The target was a PBP domain-containing protein, or possibly one domain of it, from Alteromonadaceae. Its site combined a largely hydrophobic helix near the N-terminus with a patch of aromatic residues bordered by charged, mostly basic, side chains.

Target sequence: MKKPALRWLSKVLAHNRLTLVLLVLAGPIMAGHKVKASELNVMVNESVMVAELSRSELRQIFTGQRQYWSDGTKITVFVLQDRDELHKQFCRDILQMFPYQLSRLWDQITYSGQGLTPVRVTSYQALIDALENTTGAIGYVERTDIVKLRRVEVDLK

Starting minibinder, 86 residues: MKLTKKESQFDDFLLRVREFAKEKLKPGSPSAKDVDAFLGALSMVPPLTGKQVKTIADVFFGDDPELYKHVKEIAKKYPFLREYFQ

Structure prediction before any mutation:
């Protein structure tokens, strides 16, 4: 049998859930934030002439806020599945976003009908094929020896 | 360089809890909002340990045993969480 006082206290605490979460986590959060150089490469289709993109610009592209290259070519974003290890690494290392955050944002865009979401592919080879064969395409790969793709220098500052 | 095992499991946990909510909860319902707020909190202030995840889950789901049961079932799939969720 649950005690009524414990349930009341839980409800009062639930009104301040964010405050309680911050109190529980305040100490460990200051322990440090590691940023490591990624072996990931941002690659674009050979049709894309951009040489360098900042983290902010990559966020704008991958979240759908930026939809066209400077020459007017439509940006087509390709990504692996949400739980793919390379995809998770790209989100954390390059975008500094959790994969959940992007998935949630893309669902909101789809629901609203207000914009474009990335094209999800089911394998690394399908990602490479899509990037090579799509004008205006951008994505990420582990290697740089892909003939029809251009590596973009990423400014992570 | 590969994600750490805990980082990969944490990401998968967030994604699976969201998948559960999308499949089983009505959009906009109180339960769906509680799950969304839980996932948002974990994303804004990432916990360092499975015990901290459990503590935060108790805050969000302590008053809803039926919802919490499903979250616990998902958490038990991940070694760093399993020992804290019953």
């Amino acid at each position: 049998m649950k005690k009524p006082a414990l349930r009341w206290l839980s409800k009062v605490l639930a009104h301040n859930r964010l405050t309680l979460v911050l109190l529980v986590l305040a100490g460990p959060i200051m322990a440090g934030h590691k940023v490591k150089a990624s072996e990931l490469n941002v690659m674009v289709n050979e049709s894309v002439m951009v040489a360098e993109l900042s983290r902010s610009e990559l966020r704008q592209i991958f979240t759908g806020q930026r939809q066209y290259w400077s020459d007017g070519t439509k940006i087509t974003v390709f990504v692996l599945q949400d739980r793919d290890e390379l995809h998770k690494q790209f989100c954390r290392d390059i975008l500094q976003m959790f994969p959940y955050q992007l998935s949630r944002l893309w669902d909101q865009i789809t629901y609203s009908g207000q914009g474009l979401t990335p094209v999800r592919v089911t394998s690394y080879q399908a990602l490479i094929d899509a990037l090579e064969n799509t004008t205006g395409a951008i994505g990420y790969v582990e290697r740089t020896d892909i003939v029809k793709l251009r590596r973009v220098e990423v400014d992570l500052k | 360089m590969k994600l750490t095992k805990k980082e990969s499991q944490f990401d998968d946990f967030l994604l699976r809890v969201r998948e559960f909510a999308k499949e089983k909860l009505k959009p906009g319902s109180p339960s769906a909002k509680d799950v969304d707020a839980f996932l948002g909190a974990l994303s804004m202030v990432p916990p360092l340990t499975g015990k901290q995840v459990k503590t935060i889950a108790d805050v969000f789901f302590g008053d809803d045993p039926e919802l919490y049961k499903h979250v616990k079932e998902i958490a038990k799939k991940y070694p760093f969480l399993r020992e804290y969720f019953q």

In each round, an edited binder was compared with the best design so far, called the reference. All structures and effects described here were predicted by a model, and none was measured in the laboratory.

Round 1 combined L3K and L14A. Binder Leu3, in the opening loop, lay against target Lys88, Gln89 and Arg92, while Leu14 in binder helix 1 touched target Tyr100. The pair was strongly disfavored by the calculation, and the binder could not be placed reliably. Lysine may have been repelled by its basic neighbors, and alanine may have left the target ring uncovered.

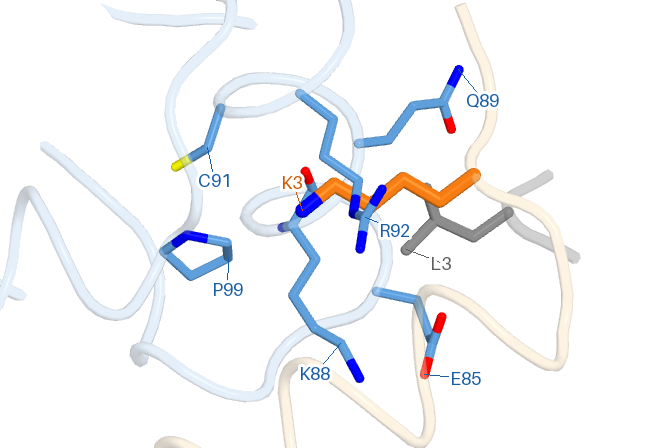
L3K overlaid on the reference pose, with the old side chain gray, the new one orange and target residues, including Lys88, Gln89 and Arg92, blue. Each close-up shows one of several predicted models, with close polar atoms joined by dashes; the text counts only contacts that most of the models share.

Round 2 changed the same Leu3 with L3H and added L48F at a binder loop residue that grazed target Pro28 and Ala31. These edits were predicted to destabilize the complex greatly. No dependable pose emerged, so contacts could not explain the result.

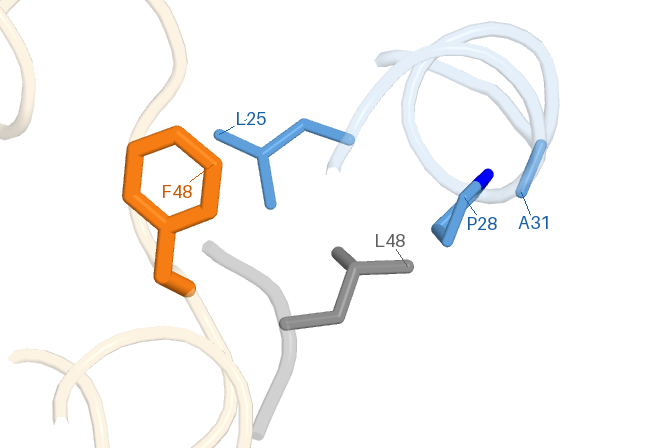
L48F overlaid on the reference pose, near target Leu25, Pro28 and Ala31.

Round 3 introduced R16W and P47G. Arg16 in binder helix 1 sat close to the like charge of target Arg83, and binder loop residue Pro47 brushed target Leu25. The calculation strongly favored this variant, which became the reference. Trp16 rested against target Arg83, while Gly47 had no lasting partner. Relief of charge repulsion was a likely reason, although a more flexible loop may have contributed. The gain came despite lost contacts at binder Glu19, Pro46 and Gln52.

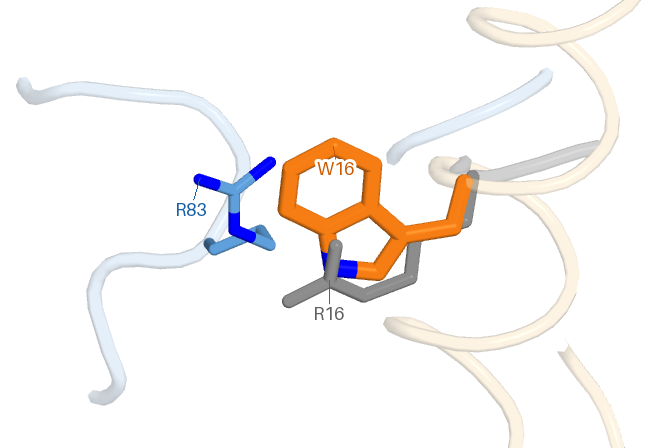
R16W beside target Arg83.

In round 4, D36P accompanied L48F. Asp36 in binder helix 2 formed a salt bridge with target Arg104, and binder Leu48 now skimmed target Leu25. A large destabilization was predicted, with no credible bound arrangement. Proline removes the charge and lacks the backbone amide hydrogen that helices use, either of which could have mattered, as could the bulkier phenylalanine.

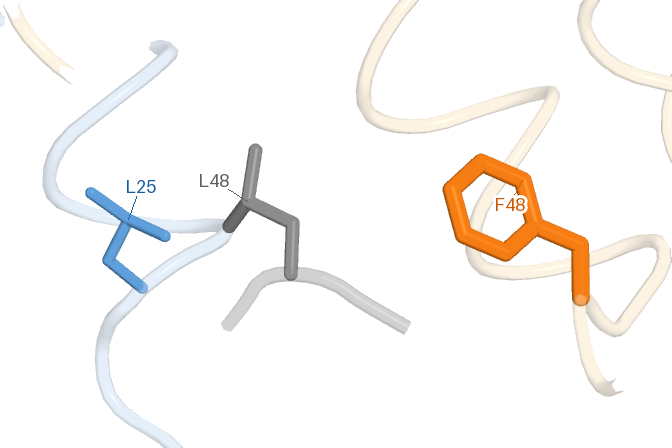
L48F overlaid on the reference pose, next to target Leu25.

Round 5 tested L15R and S43L. Leu15 in binder helix 1 nestled among target Asp82, Arg83, Pro99 and Tyr100, and Ser43 in binder helix 2 met target Phe98, Tyr100 and Gln101. The variant was heavily disfavored, and its placement was uncertain. Arginine plausibly brought positive charge back toward target Arg83, while leucine may have crowded a space suited to serine.

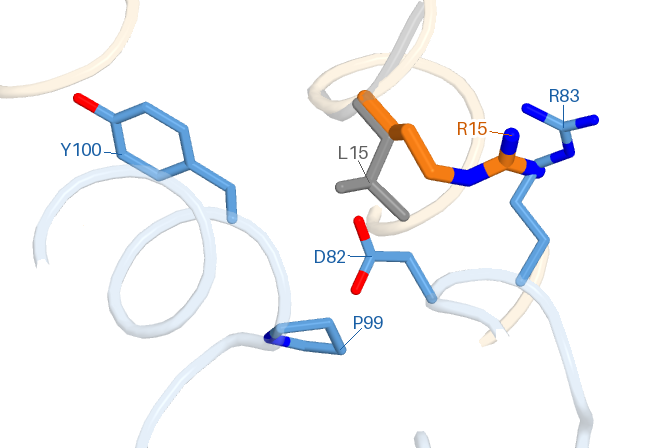
L15R overlaid on the reference pose, among target Asp82, Arg83, Pro99 and Tyr100.

Round 6 made the edits D11L and D34A. Binder Asp11 lay against target Lys88, Arg92 and Pro99, forming a salt bridge with the arginine, and Asp34 in binder helix 2 paired with target Arg17. The calculation disfavored the change. Leu11 contacted target Lys88, Phe98 and Pro99, but Ala34 made no persistent contact. The new nonpolar packing apparently did not repay the loss of the salt bridges.

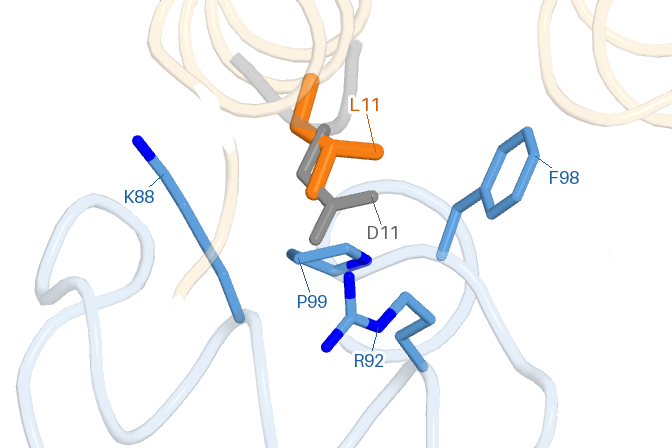
D11L with target Lys88, Arg92, Phe98 and Pro99.

Round 7 joined E7D to V45Y. Glu7 in binder helix 1 held target Arg92 through packing, a salt bridge and a backbone hydrogen bond, and binder loop residue Val45 leaned on target Leu25. Together the edits were predicted to destabilize the complex. Asp7 kept the same interactions, whereas Tyr45 only grazed target Phe98, suggesting that the cost lay in the lost hydrophobic contact with Leu25.

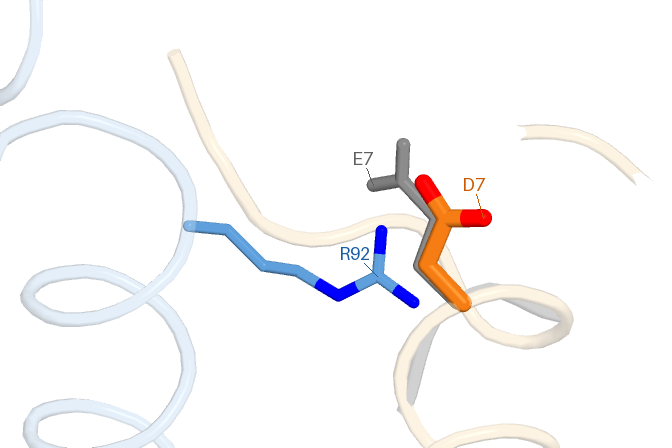
E7D beside target Arg92, with the earlier binder overlaid on the new pose.

In round 8, D11A and L15V shortened the binder's aspartate at target Arg92 and its leucine against target Pro99 and Tyr100. This combination was sharply disfavored and gave no trustworthy pose. Removing a charge pair and reducing packing on successive helical turns probably undermined the seating of helix 1.

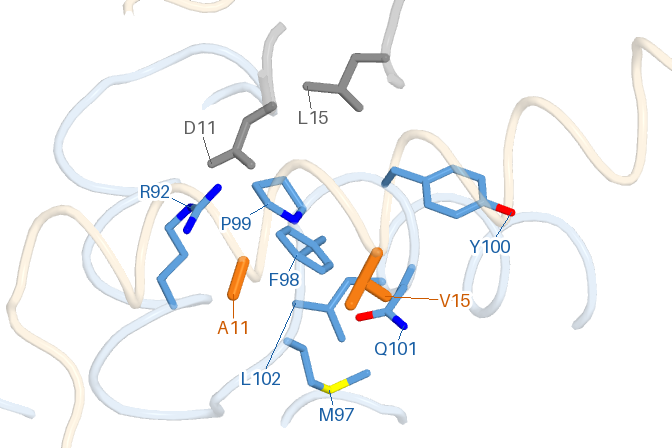
L15V and D11A overlaid on the reference pose, near target Arg92, Phe98, Pro99 and Tyr100.

Round 9 brought W16D and S31D. Binder Trp16 lay against target Arg83, while Ser31 in binder helix 2 had no regular contact with the target. The pair was predicted to stabilize the complex substantially, and both edits were carried forward. Asp16 formed a salt bridge with target Arg83, as did binder Asp12 and Glu19, while Asp31 remained unengaged. An acidic cluster around that arginine was the likeliest explanation, though the edits were not tested separately.

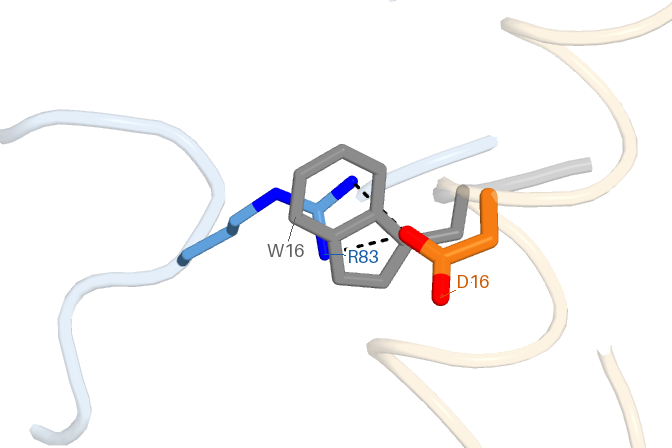
W16D beside target Arg83.

Round 10 paired D11L with R18Y. Binder Asp11 still bridged to target Arg92, and Arg18 in binder helix 1 ran along target Tyr100 and Arg104 while pairing with target Asp107. Predicted stability was essentially unchanged, and the reference stayed. Leu11 again traded its salt bridge for contact with target Phe98. Tyr18 touched target Tyr100, Ser103 and Arg104 and hydrogen-bonded to Asp107. The edits may each have been neutral, or their effects may have canceled.

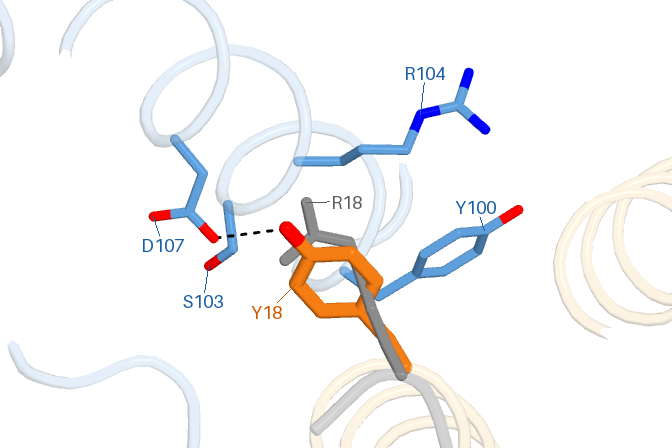
R18Y with target Tyr100, Ser103, Arg104 and Asp107.

Round 11 examined E19Q and D34E, at binder residues that formed salt bridges with target Arg83 and Arg17, respectively. The calculation neither favored nor disfavored them, and they were not kept. Glu34 preserved its bridge, Gln19 disengaged, and binder Ser43 gained a hydrogen bond to target Gln101. The charge at position 19 seemed dispensable, perhaps because other acids already surrounded target Arg83.

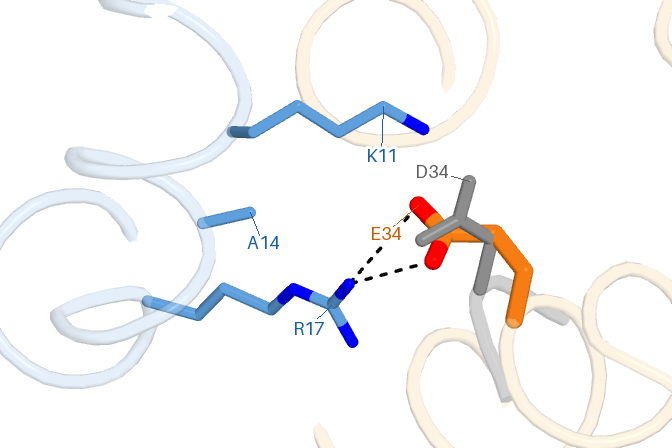
D34E with target Lys11, Ala14 and Arg17.

Round 12 comprised M1L and F60W. Binder Met1 touched target Lys36 and Ala37, while Phe60 in binder helix 3 rested on target Arg17 and Val21, with a backbone hydrogen bond to the arginine. No appreciable change in stability was predicted, so the reference stood. Leu1 only brushed target Gln89, Trp60 had no consistent partner, and binder Val59 no longer leaned on target Arg17. These peripheral contacts probably contributed little.

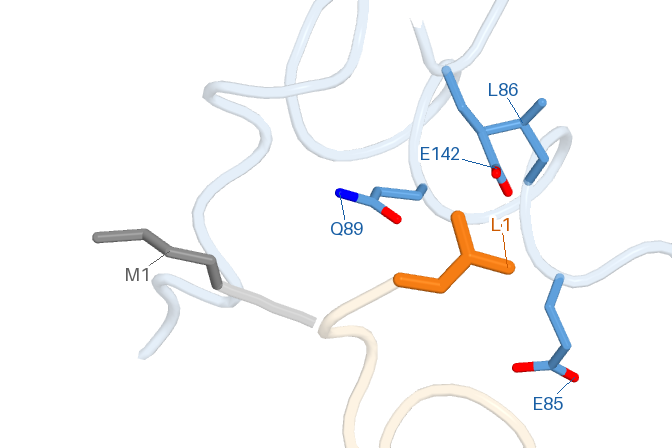
M1L near target Glu85, Leu86, Gln89 and Glu142, with the earlier binder overlaid on the new pose.

In round 13, L15Q came with P46T. Binder Leu15 occupied its niche among target Asp82, Arg83, Pro99 and Tyr100, and binder loop residue Pro46 lightly touched target His33 and Phe98. The calculation strongly disfavored the pair. Gln15 hydrogen-bonded to target Ser103 but no longer reached Arg83 or Pro99, and binder Arg18 lost its packing against target Arg104. Since Thr46 kept the same faint contacts, a polar group in place of leucine was the more likely cause.

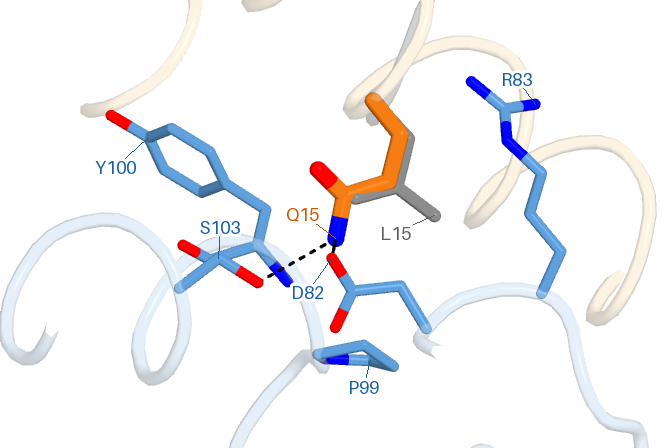
L15Q with target Asp82, Arg83, Pro99, Tyr100 and Ser103.

Round 14 applied E19D and D31G. Binder Glu19 paired with target Arg83, whereas binder Asp31 had no steady partner. The computed outcome was neutral, and neither edit was retained. Asp19 kept the salt bridge and Gly31 stayed unengaged, while contacts shifted at binder Asp12, Leu15 and Arg18. That the acid at position 31 could be spared suggested that W16D mattered more in round 9.

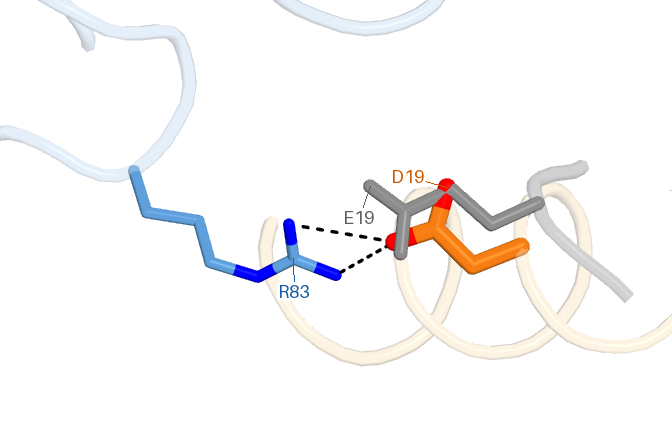
E19D beside target Arg83.

Round 15 tried E7R and L15F, replacing the binder glutamate paired with target Arg92 and the leucine beside target Pro99 and Tyr100. Severe destabilization of the complex was predicted, and no pose could be assigned with confidence. Arg7 would have faced a like charge, and a rigid phenyl ring may have been too large for the leucine's niche.

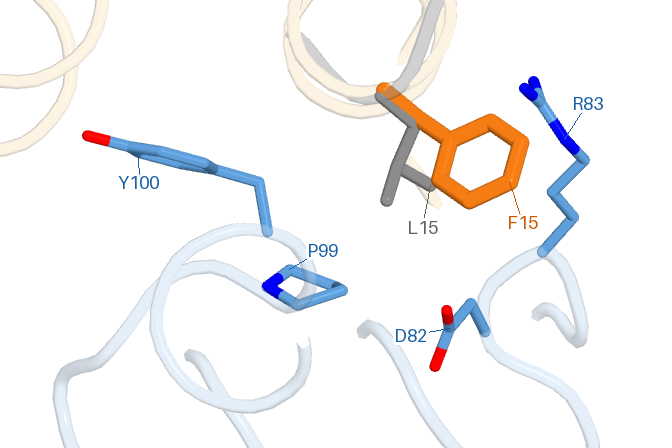
L15F overlaid on the reference pose, among target Asp82, Arg83, Pro99 and Tyr100.

Round 16 introduced E19W and D64W. Binder Glu19 bridged to target Arg83, and binder loop residue Asp64 made no sustained contact. This variant was disfavored by a wide margin. Trp19 found no partner, while Trp64 settled against target Arg7 and Ser10, and binder Pro30 and Asp34 also engaged that arginine. The contacts did not readily explain so large a penalty, since the same salt bridge had been lost without evident cost in round 11.

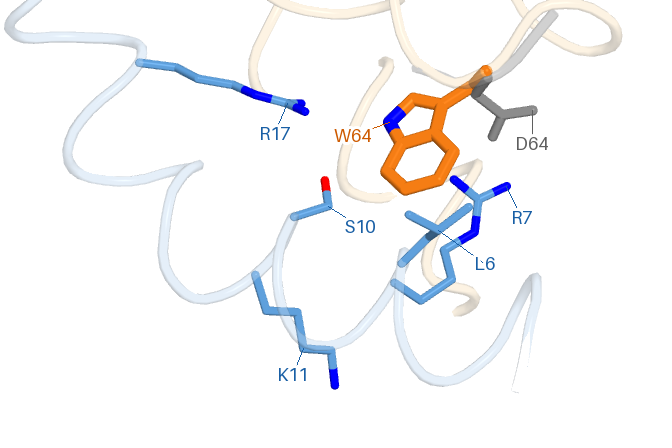
D64W with target Leu6, Arg7, Ser10, Lys11 and Arg17.

Round 17 combined F10Y and R18Y. Phe10 in binder helix 1 touched target Phe98, and binder Arg18 lay along target Tyr100 and Arg104 with a salt bridge to Asp107. The edits were predicted to stabilize the complex, and the variant became the reference. Tyr10 stayed against target Phe98, while Tyr18 contacted target Tyr100, Ser103 and Arg104 and hydrogen-bonded to Asp107. A backbone hydrogen bond with target Arg92 passed from binder Glu7 to Pro46. Tyr18 may have helped by keeping a polar link without holding positive charge near target Arg104, this time with binder Asp11 intact. Its effect could not be separated from that of F10Y.

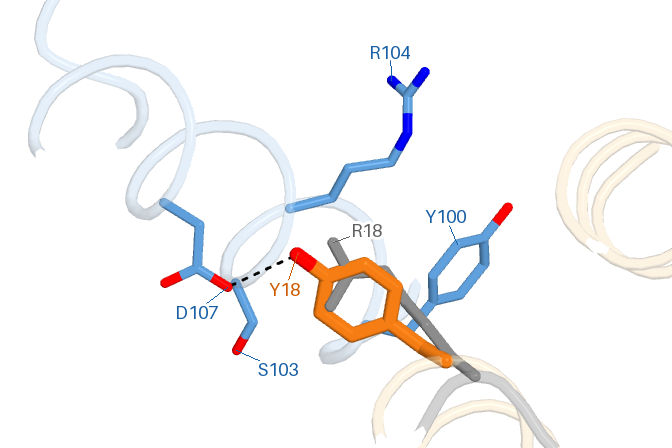
R18Y among target Tyr100, Ser103, Arg104 and Asp107.

The round 17 variant was the best overall, strongly favored by the calculation over the start and with a confidently predicted interface. It differed from the start by F10Y, R16D, R18Y, S31D and P47G.

Final sequence: MKLTKKESQYDDFLLDVYEFAKEKLKPGSPDAKDVDAFLGALSMVPGLTGKQVKTIADVFFGDDPELYKHVKEIAKKYPFLREYFQ

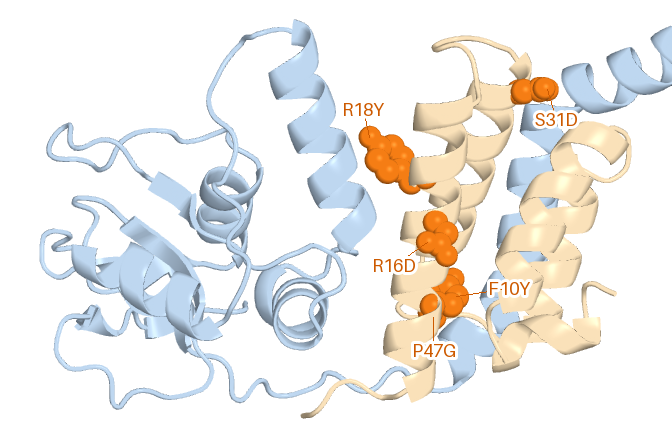
The whole final complex, with the target pale blue, the binder pale orange and side chains that differ from the start as orange spheres.

For this target, the predictions favored an interface carried by binder helix 1, with hydrophobic and aromatic residues flanked by acids. An aromatic ring at position 10 and leucines at 14 and 15 covered target Phe98, Pro99 and Tyr100, and tyrosine at 18 extended the contact to target Arg104 and Asp107. Acids at binder positions 7, 11, 12 and 16 complemented target Arg92, Lys88 and Arg83. At position 16, the design with aspartate ranked above that with tryptophan, which ranked above that with arginine. Elsewhere, favored binders kept acids at 34 and 36 for target Arg17 and Arg104, a small serine at 43, and nonpolar side chains facing target Val21 and Leu25. Binder positions 1, 19, 31 and 60 tolerated some change.

Because edits came in pairs, the features to avoid were inferred. The predictions argued most consistently against replacing binder Leu15, as every variant with a charged, polar, smaller or aromatic residue there was strongly disfavored. They also disfavored designs that placed positive charge near the target's basic residues, proline at position 36 of helix 2, or bulky aromatics at binder positions 19, 45, 48 and 64.